# Designing a nanobody against a bacterial methyltransferase domain-containing protein

The target is a bacterial methyltransferase domain-containing protein.

Target sequence: MATLEFGEEGARQVERTYATPDVVAQRAQVLALLAPQAGERVLDIGSGPGYLAESIADAVGPTGAVHGLDPSEAMNALAKARCTSRPWVHIQ

Starting nanobody, numbered sequentially along the chain: QVQLVESGGGPVEAGGSLRLSCAASGRISDDYIMAWFRQAPGKEREFLSVLLWSWGFTSIADSVKGRFTMSRDPAKITVYLQMNGLKPEDTAVYYCAAIRRNTVVRSNFAASYDDWGQGTQVTVSS

This is the structural model for those sequences.
């Protein structure tokens, strides 16, 4: 699997992009369409810095699970930090 | 669309093992997500496991963790469900399911999946 490699600063730039208004709005649309319910298990493929995984985790709650999958180690580090208080989130 | 054919079911004594196979035909792409479900008589369909075809990621339902594992063989375009320590309560029709996605999916939600096999019966005697 080809992996997009970038340094810690590049990863933080991607993280900042995910917080821009257009991306936040797109993520809200994804959540509305997905409509995850309490107790469900969700795969988030290409989870990046973990913003969507965090939101899904709140929706499914501790009886559910979120698996965030991303080939970038730098992205996974950011996602793990973001989701640290939600042990039902599994970043890899 | 992919066509799915399950096999490997049958009668087994409690404590025994079975390996179910689900052979896929048609085009498989890196985006395919495959899953195993089962349906016991009088019960709703129950999620067991999911696999992401592209890199072989798997996840398994807590109810069968430690006893069941999911795997794939890319050469045969096949996924497997290895079932160990079988119990009478594992008696069910086992279904293979698939969807082509490279985004977010509710993996334990049966309506997420577009393609389903016919099912294979597993009967565990005490």
């Amino acid at each position: 699997m080809a992996t997009l490699e970038f340094g810690e600063e590049g990863a933080r730039q991607v993280e900042r992009t995910y917080a821009t208004p257009d991306v936040v709005a797109q993520r809200a649309q994804v959540l509305a369409l997905l409509a995850p319910q309490a107790g469900e298990r969700v795969l988030d493929i290409g989870s990046g810095p973990g913003y969507l995984a965090e939101s899904i985790a709140d929706a499914v709650g501790p009886t559910g699970a979120v698996h965030g999958l991303d080939p970038s180690e730098a992205m996974n580090a950011l996602a793990k930090a973001r989701c640290t208080s939600r042990p039902w989130v599994h970043i890899q | 669309q992919v066509q799915l054919v399950e096999s490997g079911g049958g009668p087994v004594e409690a404590g025994g093992s079975l390996r179910l196979s689900c052979a896929a035909s048609g085009r498989i792409s890196d985006d395919y997500i495959m899953a195993w479900f089962r349906q016991a008589p009088g019960k709703e369909r129950e999620f067991l496991s999911v696999l992401l075809w592209s890199w072989g990621f798997t996840s398994i339902a807590d109810s069968v963790k430690g006893r069941f594992t999911m795997s794939r063989d890319p050469a045969k375009i096949t996924v497997y469900l290895q079932m160990n320590g079988l119990k009478p309560e594992d008696t069910a029709v086992y279904y293979c399911a698939a969807i082509r996605r490279n985004t977010v999916v509710r993996s334990n939600f049966a309506a997420s999946y577009d393609d389903w096999g016919q099912g294979t019966q597993v009967t565990v005697s005490s």

All structures here are predicted, and each binding outcome is computed from the modelled interface rather than measured.

## CDR3 and the target's strand

The first mutant, S107K in the nanobody's CDR3, is predicted to bind far worse than the starting design. S107 lies against a target strand, forming hydrogen bonds with the backbone of R41 and touching L43. With lysine, the complex cannot be modelled reliably, so its contacts are unknown. A long, positive side chain may simply not fit so close to the strand. The starting design remains the current lead.

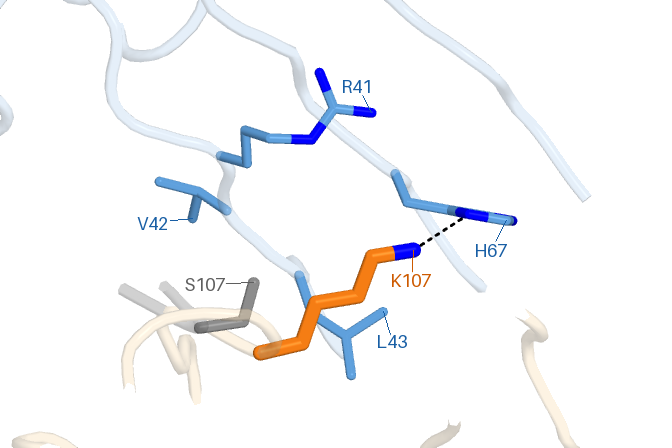
S107K near target R41, V42, L43 and H67, with the old side chain in gray, the new one in orange and target residues in blue, as in all close-ups. These views use one predicted model apiece and draw its polar contacts as dashes; the text follows the consensus of the predictions, so the two can differ.

N102Q, earlier in the same loop, is predicted to strengthen binding. Both asparagine and the longer glutamine only graze target I45, so their own contacts do not explain the gain. Nearby, binder R101 comes to rest against I45 while binder V104 leaves target L52, which suggests a small shift of the loop. This mutant becomes the current lead.

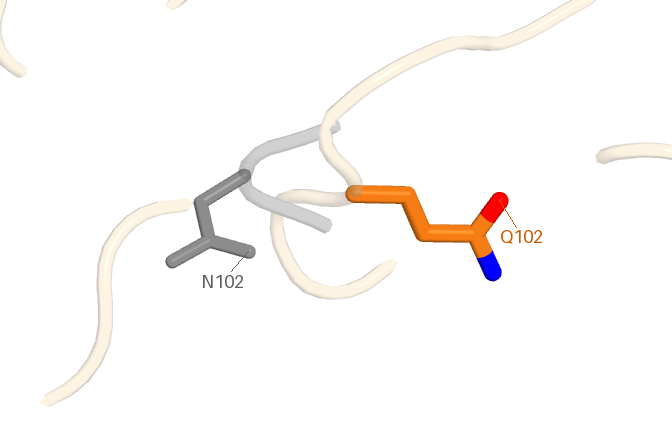
N102Q, with no target residue close enough to be drawn.

With S107T, predicted binding is improved. Threonine keeps serine's hydrogen bonds to the backbone of target R41 and reaches target L43, which serine no longer touches in the current lead. Binder V105 gives up its own side-chain contact with L43. Threonine probably suits this spot because it retains the hydroxyl while offering a methyl group to the leucine. S107T is carried forward alongside N102Q.

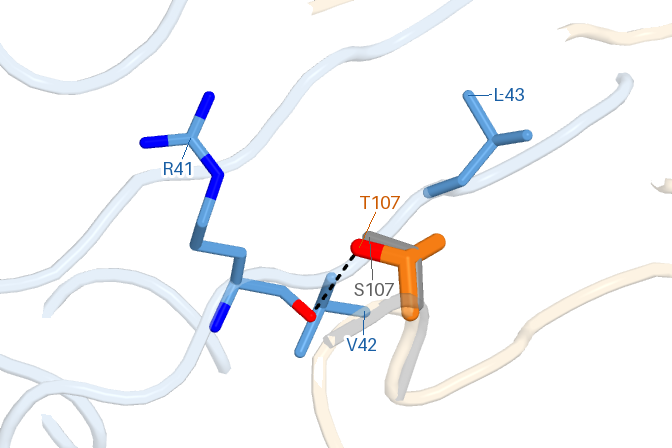
S107T beside target R41, V42 and L43.

## Around the target's E40 loop and the CDR2 contact

R106K leaves predicted binding essentially unchanged. The binder's arginine forms a salt bridge with target E40, leans on L34 and hydrogen bonds to the L34 backbone. Lysine does all of this, adding a hydrogen bond to the backbone of target A35 and closer contact with E40. The extras bring no clear benefit, and either positive side chain seems to serve. The current lead keeps R106.

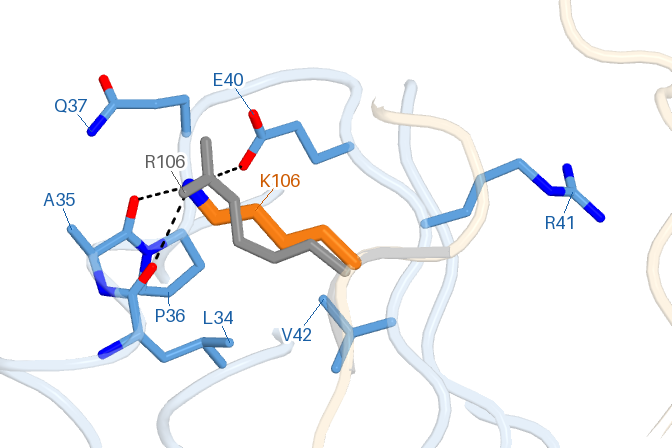
R106K among target residues L34 through E40, with R41 and V42 nearby.

A mutant combining W55F and G56S in CDR2 with V104L in CDR3 is predicted to bind more weakly. F55 keeps the tryptophan's contacts with target L69, D70 and P71, and adds I45 and a backbone hydrogen bond to Q92. S56 brushes target Q92, where glycine had no steady partner. L104 trades target L34 for D44 and L52, while binder R106 and N108 gain hydrogen bonds to the target backbone.

The new contacts evidently do not make up for what changes. The smaller ring, the loss of glycine's flexibility or the departure from L34 could each be responsible, and none of the three replacements is kept.

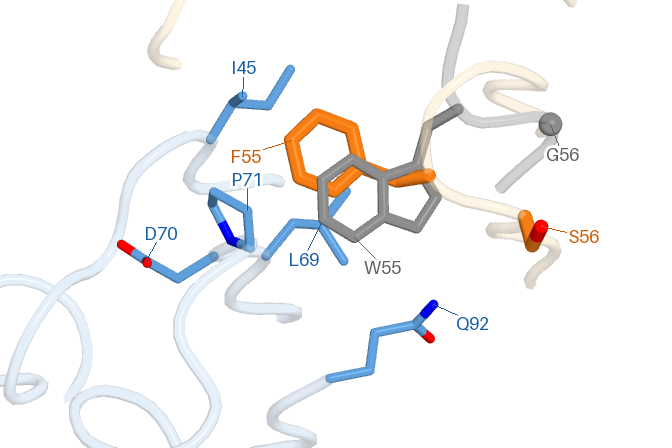
W55F and G56S near target I45, L69, D70, P71 and Q92.

The V104T mutant is predicted to bind about as well as the current lead. Threonine has nearly the shape of valine, and it stays against target L34 while adding a hydrogen bond to target D44. That bond may only repay the cost of taking a hydroxyl out of water. V104 stays.

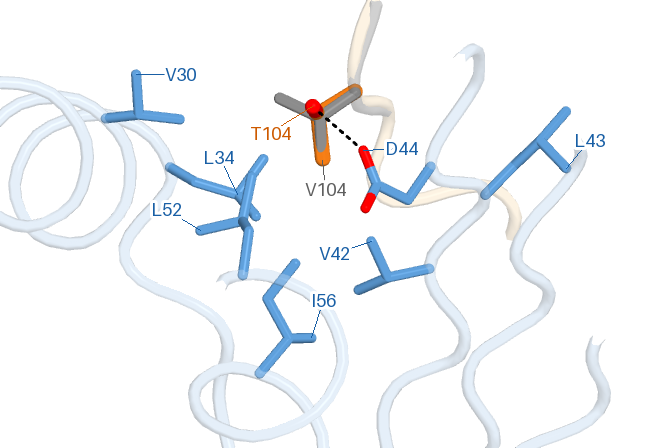
V104T with target V30, L34, D44, L52 and I56 among its neighbors.

R106Q is predicted to destabilize the complex severely. Glutamine preserves the contact with target L34 and the hydrogen bond to its backbone, and it also lies against target E40. But the salt bridge to E40 becomes an ordinary hydrogen bond. Since lysine is tolerated here, the missing positive charge is the likeliest cause.

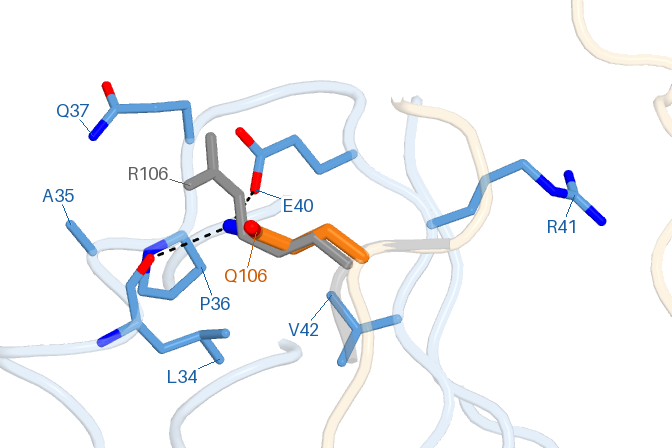
R106Q near target L34, A35, P36 and E40.

Predicted binding is also sharply reduced by R106H. Histidine holds on to target L34 and its backbone, touches P36 and hydrogen bonds to E40, yet the salt bridge is again gone. Histidine is mostly uncharged at neutral pH, so this supports the idea that a polar partner for E40 is not enough. The current lead retains arginine.

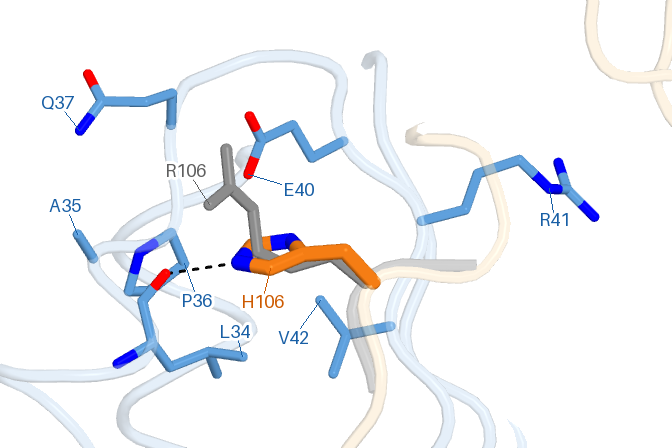
R106H near target L34, A35, P36 and E40.

N108T makes no real difference to predicted binding. Like asparagine, threonine rests on target R41 and hydrogen bonds to its backbone, though it loses touch with E40. Elsewhere, binder D62 gains a salt bridge to R41 and binder R106 meets target A35, while binder T107 slips off target L43. These gains and losses appear to cancel, and N108 is retained.

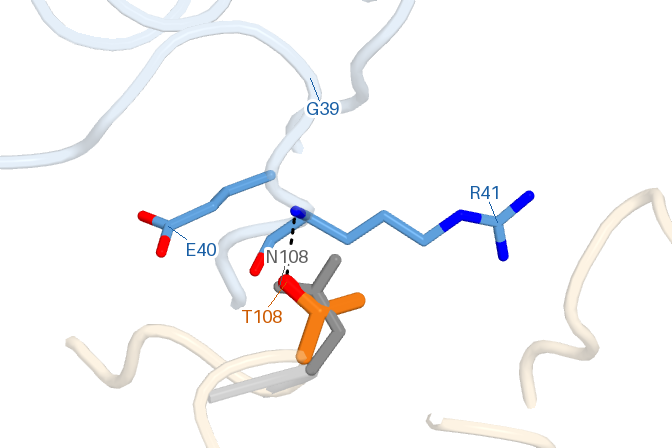
N108T beside target G39, E40 and R41.

## Across the face of the target's strands

The CDR2 replacement S59F is predicted to bind much more weakly. Serine hydrogen bonds to target R41 and H67, whereas phenylalanine can only press against them. Two binder framework contacts with R41 vanish as well: the side-chain contact from F47 and the backbone hydrogen bond from I60. The bulky ring probably displaces R41 from a snug polar network, and the current lead keeps serine.

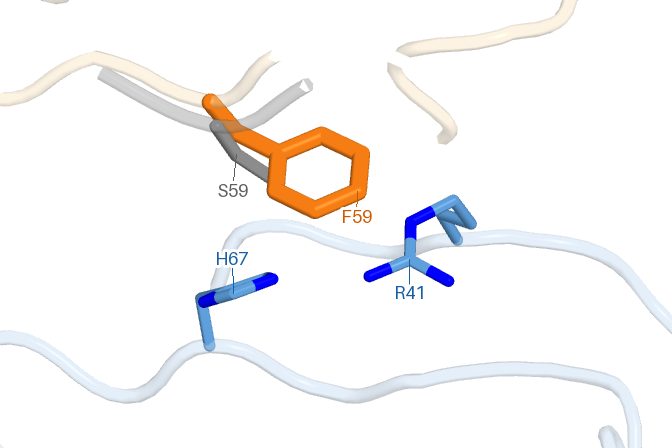
S59F next to target R41 and H67.

L52V, also in the binder's CDR2, is predicted to weaken binding. Leucine sits against target I45. Valine touches both I45 and L43, and binder W55 now reaches I45 too, so no lost contact accounts for the result. The shorter, branched side chain may fill this hydrophobic space less well. It is not adopted.

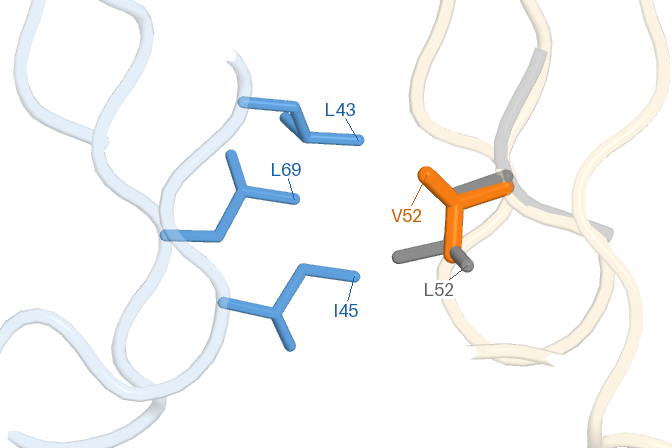
L52V facing target L43, I45 and L69.

Back in CDR3, V105A is predicted to bind worse. Both residues make the same backbone-to-backbone hydrogen bond with target L43, so the contacts offer no explanation. One possibility is that valine, which favors extended strand conformations more than alanine does, holds the loop in shape for this pairing. V105 stays.

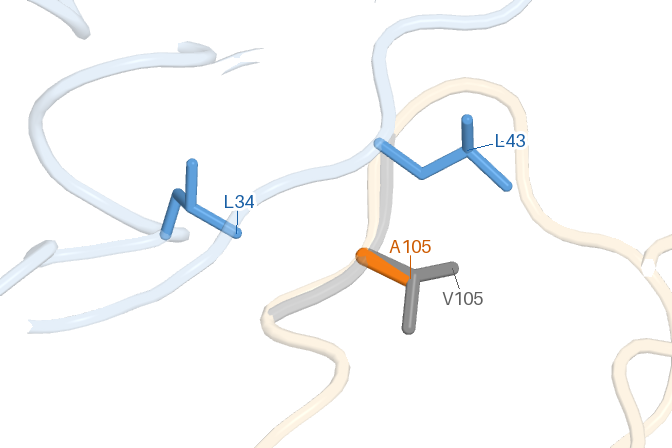
V105A near target L34 and L43.

## Along CDR3 and its neighboring loops

Together, T103S, R106K and F109R are predicted to bind more tightly. S103 keeps threonine's backbone pairing with target I45. K106 maintains the salt bridge to target E40 and again hydrogen bonds to the backbones of L34 and A35. R109 lies against E40 and forms a second salt bridge to it, where phenylalanine made only glancing contact. Binder N108 also gains a hydrogen bond to the backbone of target G39.

R106K alone had no clear effect, so the gain presumably involves the other replacements or the combination, but this mutant cannot separate them. All three enter the current lead.

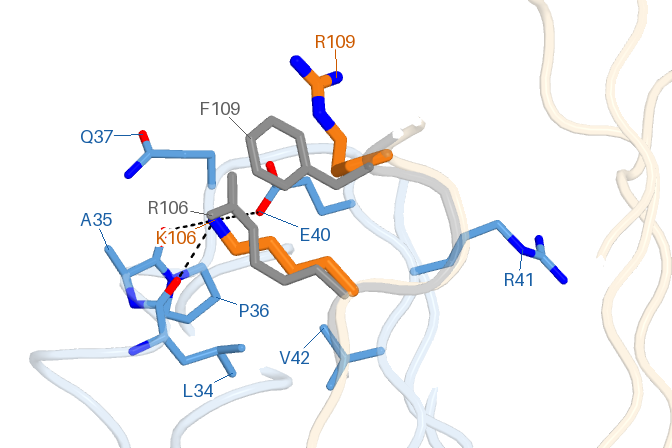
R106K and F109R around target L34, A35, P36 and E40.

The combination of L52M, F57M and K106L is predicted to weaken binding greatly. M52 touches target L43 as well as I45, but M57 keeps only L43 and H67, losing the aromatic ring's reach to L69 and Q92. L106 nestles among target L34, P36, E40 and V42 with neither the salt bridge nor the hydrogen bonds of lysine. Binder residues 107 to 109 also shed contacts. The drop fits the earlier uncharged replacements at 106, although the methionines may contribute, and the current lead stands.

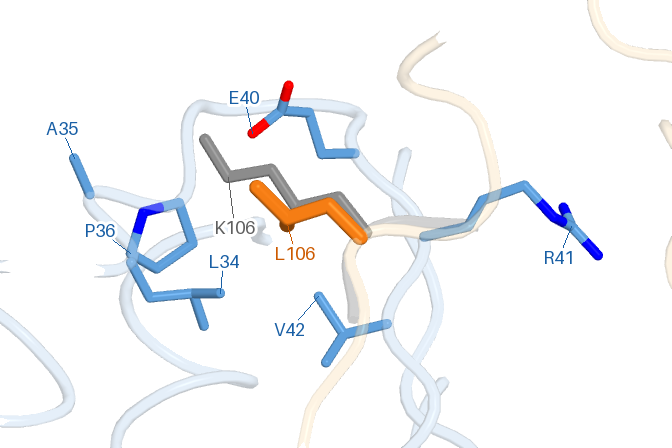
K106L surrounded by target L34, A35, P36, E40 and V42.

For V104R, predicted binding is about the same. Arginine keeps valine's contact with target L34, extends to D44 and L52, and forms a salt bridge with D44. As with threonine, engaging D44 earns nothing obvious, perhaps because confining a long, charged side chain has its own cost. The current lead keeps valine.

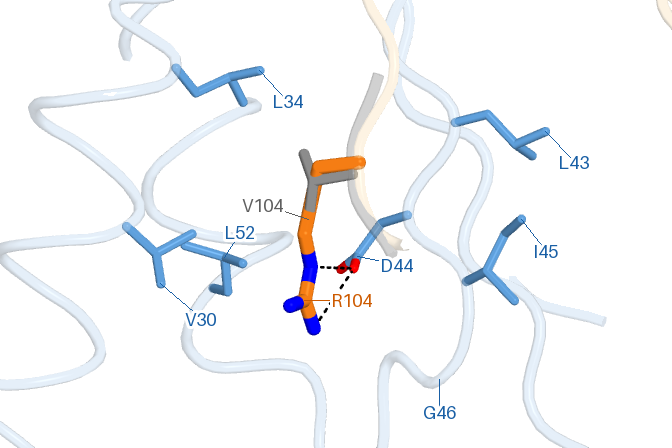
V104R near target V30, L34, D44 and L52.

A mutant carrying L52V, K106R and T107G is predicted to bind far worse. V52 touches target I45 and L69, and R106 preserves the E40 salt bridge. G107 still pairs with the backbone of target R41, but loses threonine's additional hydrogen bond and its contact with L43. Binder I33 and V50 gain contacts, while F57, N108 and R109 each lose one.

L52V was already unfavorable alone, and arginine and lysine were interchangeable at 106. Stripping the side chain from 107 therefore plausibly deepens the loss, though that replacement is not tested by itself. None is carried forward.

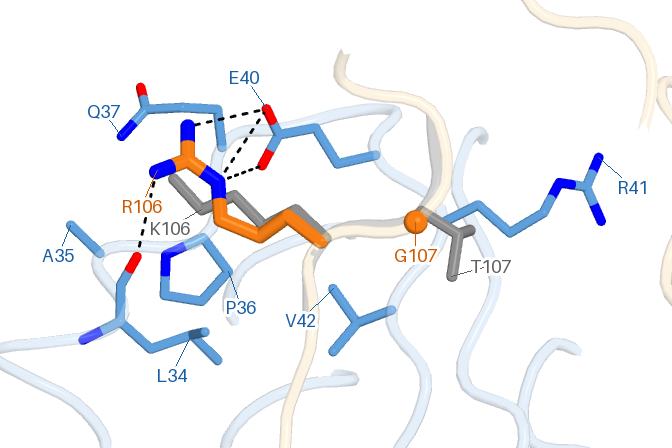
K106R and T107G near target L34, A35, E40, R41 and V42.

R109S leaves predicted binding roughly where it was. Arginine's salt bridge and close contact with target E40 disappear, and serine finds no steady partner. This second salt bridge thus looks dispensable, which argues against crediting it for the earlier three-replacement gain. R109 remains in the current lead.

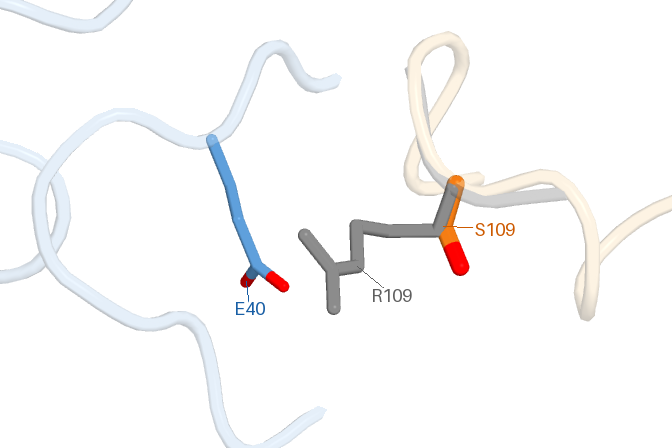
R109S beside target E40.

Changing all three loops with I33K, F57I and V104G is predicted to destabilize the complex drastically. In the current lead, binder I33 skims target L43 and I45, F57 spans L43, H67, L69 and Q92, and V104 meets L34. The mutant yields no trustworthy bound arrangement, so its contacts cannot be described. A charge near hydrophobic residues, a missing ring and a more flexible CDR3 are all possible causes, and the current lead is unchanged.

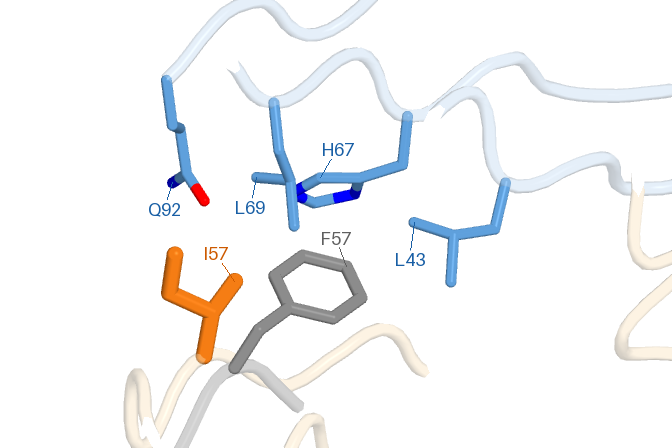
F57I facing target L43, H67, L69 and Q92.

## What this target wants from a binder

The best design overall carries N102Q, T103S, R106K, S107T and F109R, all in CDR3. It is predicted to bind far better than the starting nanobody, with a confidently modelled interface.

Final sequence: QVQLVESGGGPVEAGGSLRLSCAASGRISDDYIMAWFRQAPGKEREFLSVLLWSWGFTSIADSVKGRFTMSRDPAKITVYLQMNGLKPEDTAVYYCAAIRRQSVVKTNRAASYDDWGQGTQVTVSS

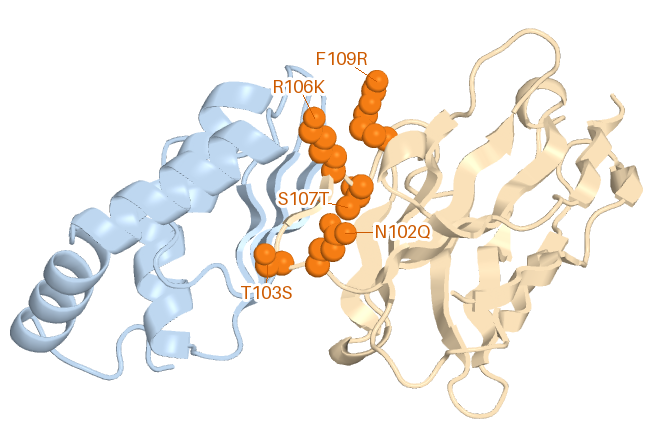
The whole final complex, with the target in pale blue, the binder in pale orange and side chains that differ from the start as orange spheres.

The predictions favor a CDR3 that runs along the target's strand, with the backbones of binder positions 103, 105 and 107 pairing with target I45, L43 and R41. Within this stretch they prefer valine to alanine at 105 and threonine at 107, where a hydroxyl and a methyl both find partners. Position 106 appears to need lysine or arginine, to reach target E40 and the backbone around L34. Glutamine is favored over asparagine at 102, for reasons the contacts leave open.

In CDR2, the predictions favor a small hydrogen-bonding serine at 59, between target R41 and H67, and leucine over valine at 52, against I45. The aromatic W55 and F57 cover the patch around target L69 and seem worth keeping, although they were only replaced in combinations.

Binder positions 104, 108 and 109 are more forgiving, and an extra hydrogen bond or salt bridge at 104 brings no clear predicted gain. The changes to avoid are an uncharged residue at 106, a bulky ring at 59, and lysine, or probably glycine, at 107.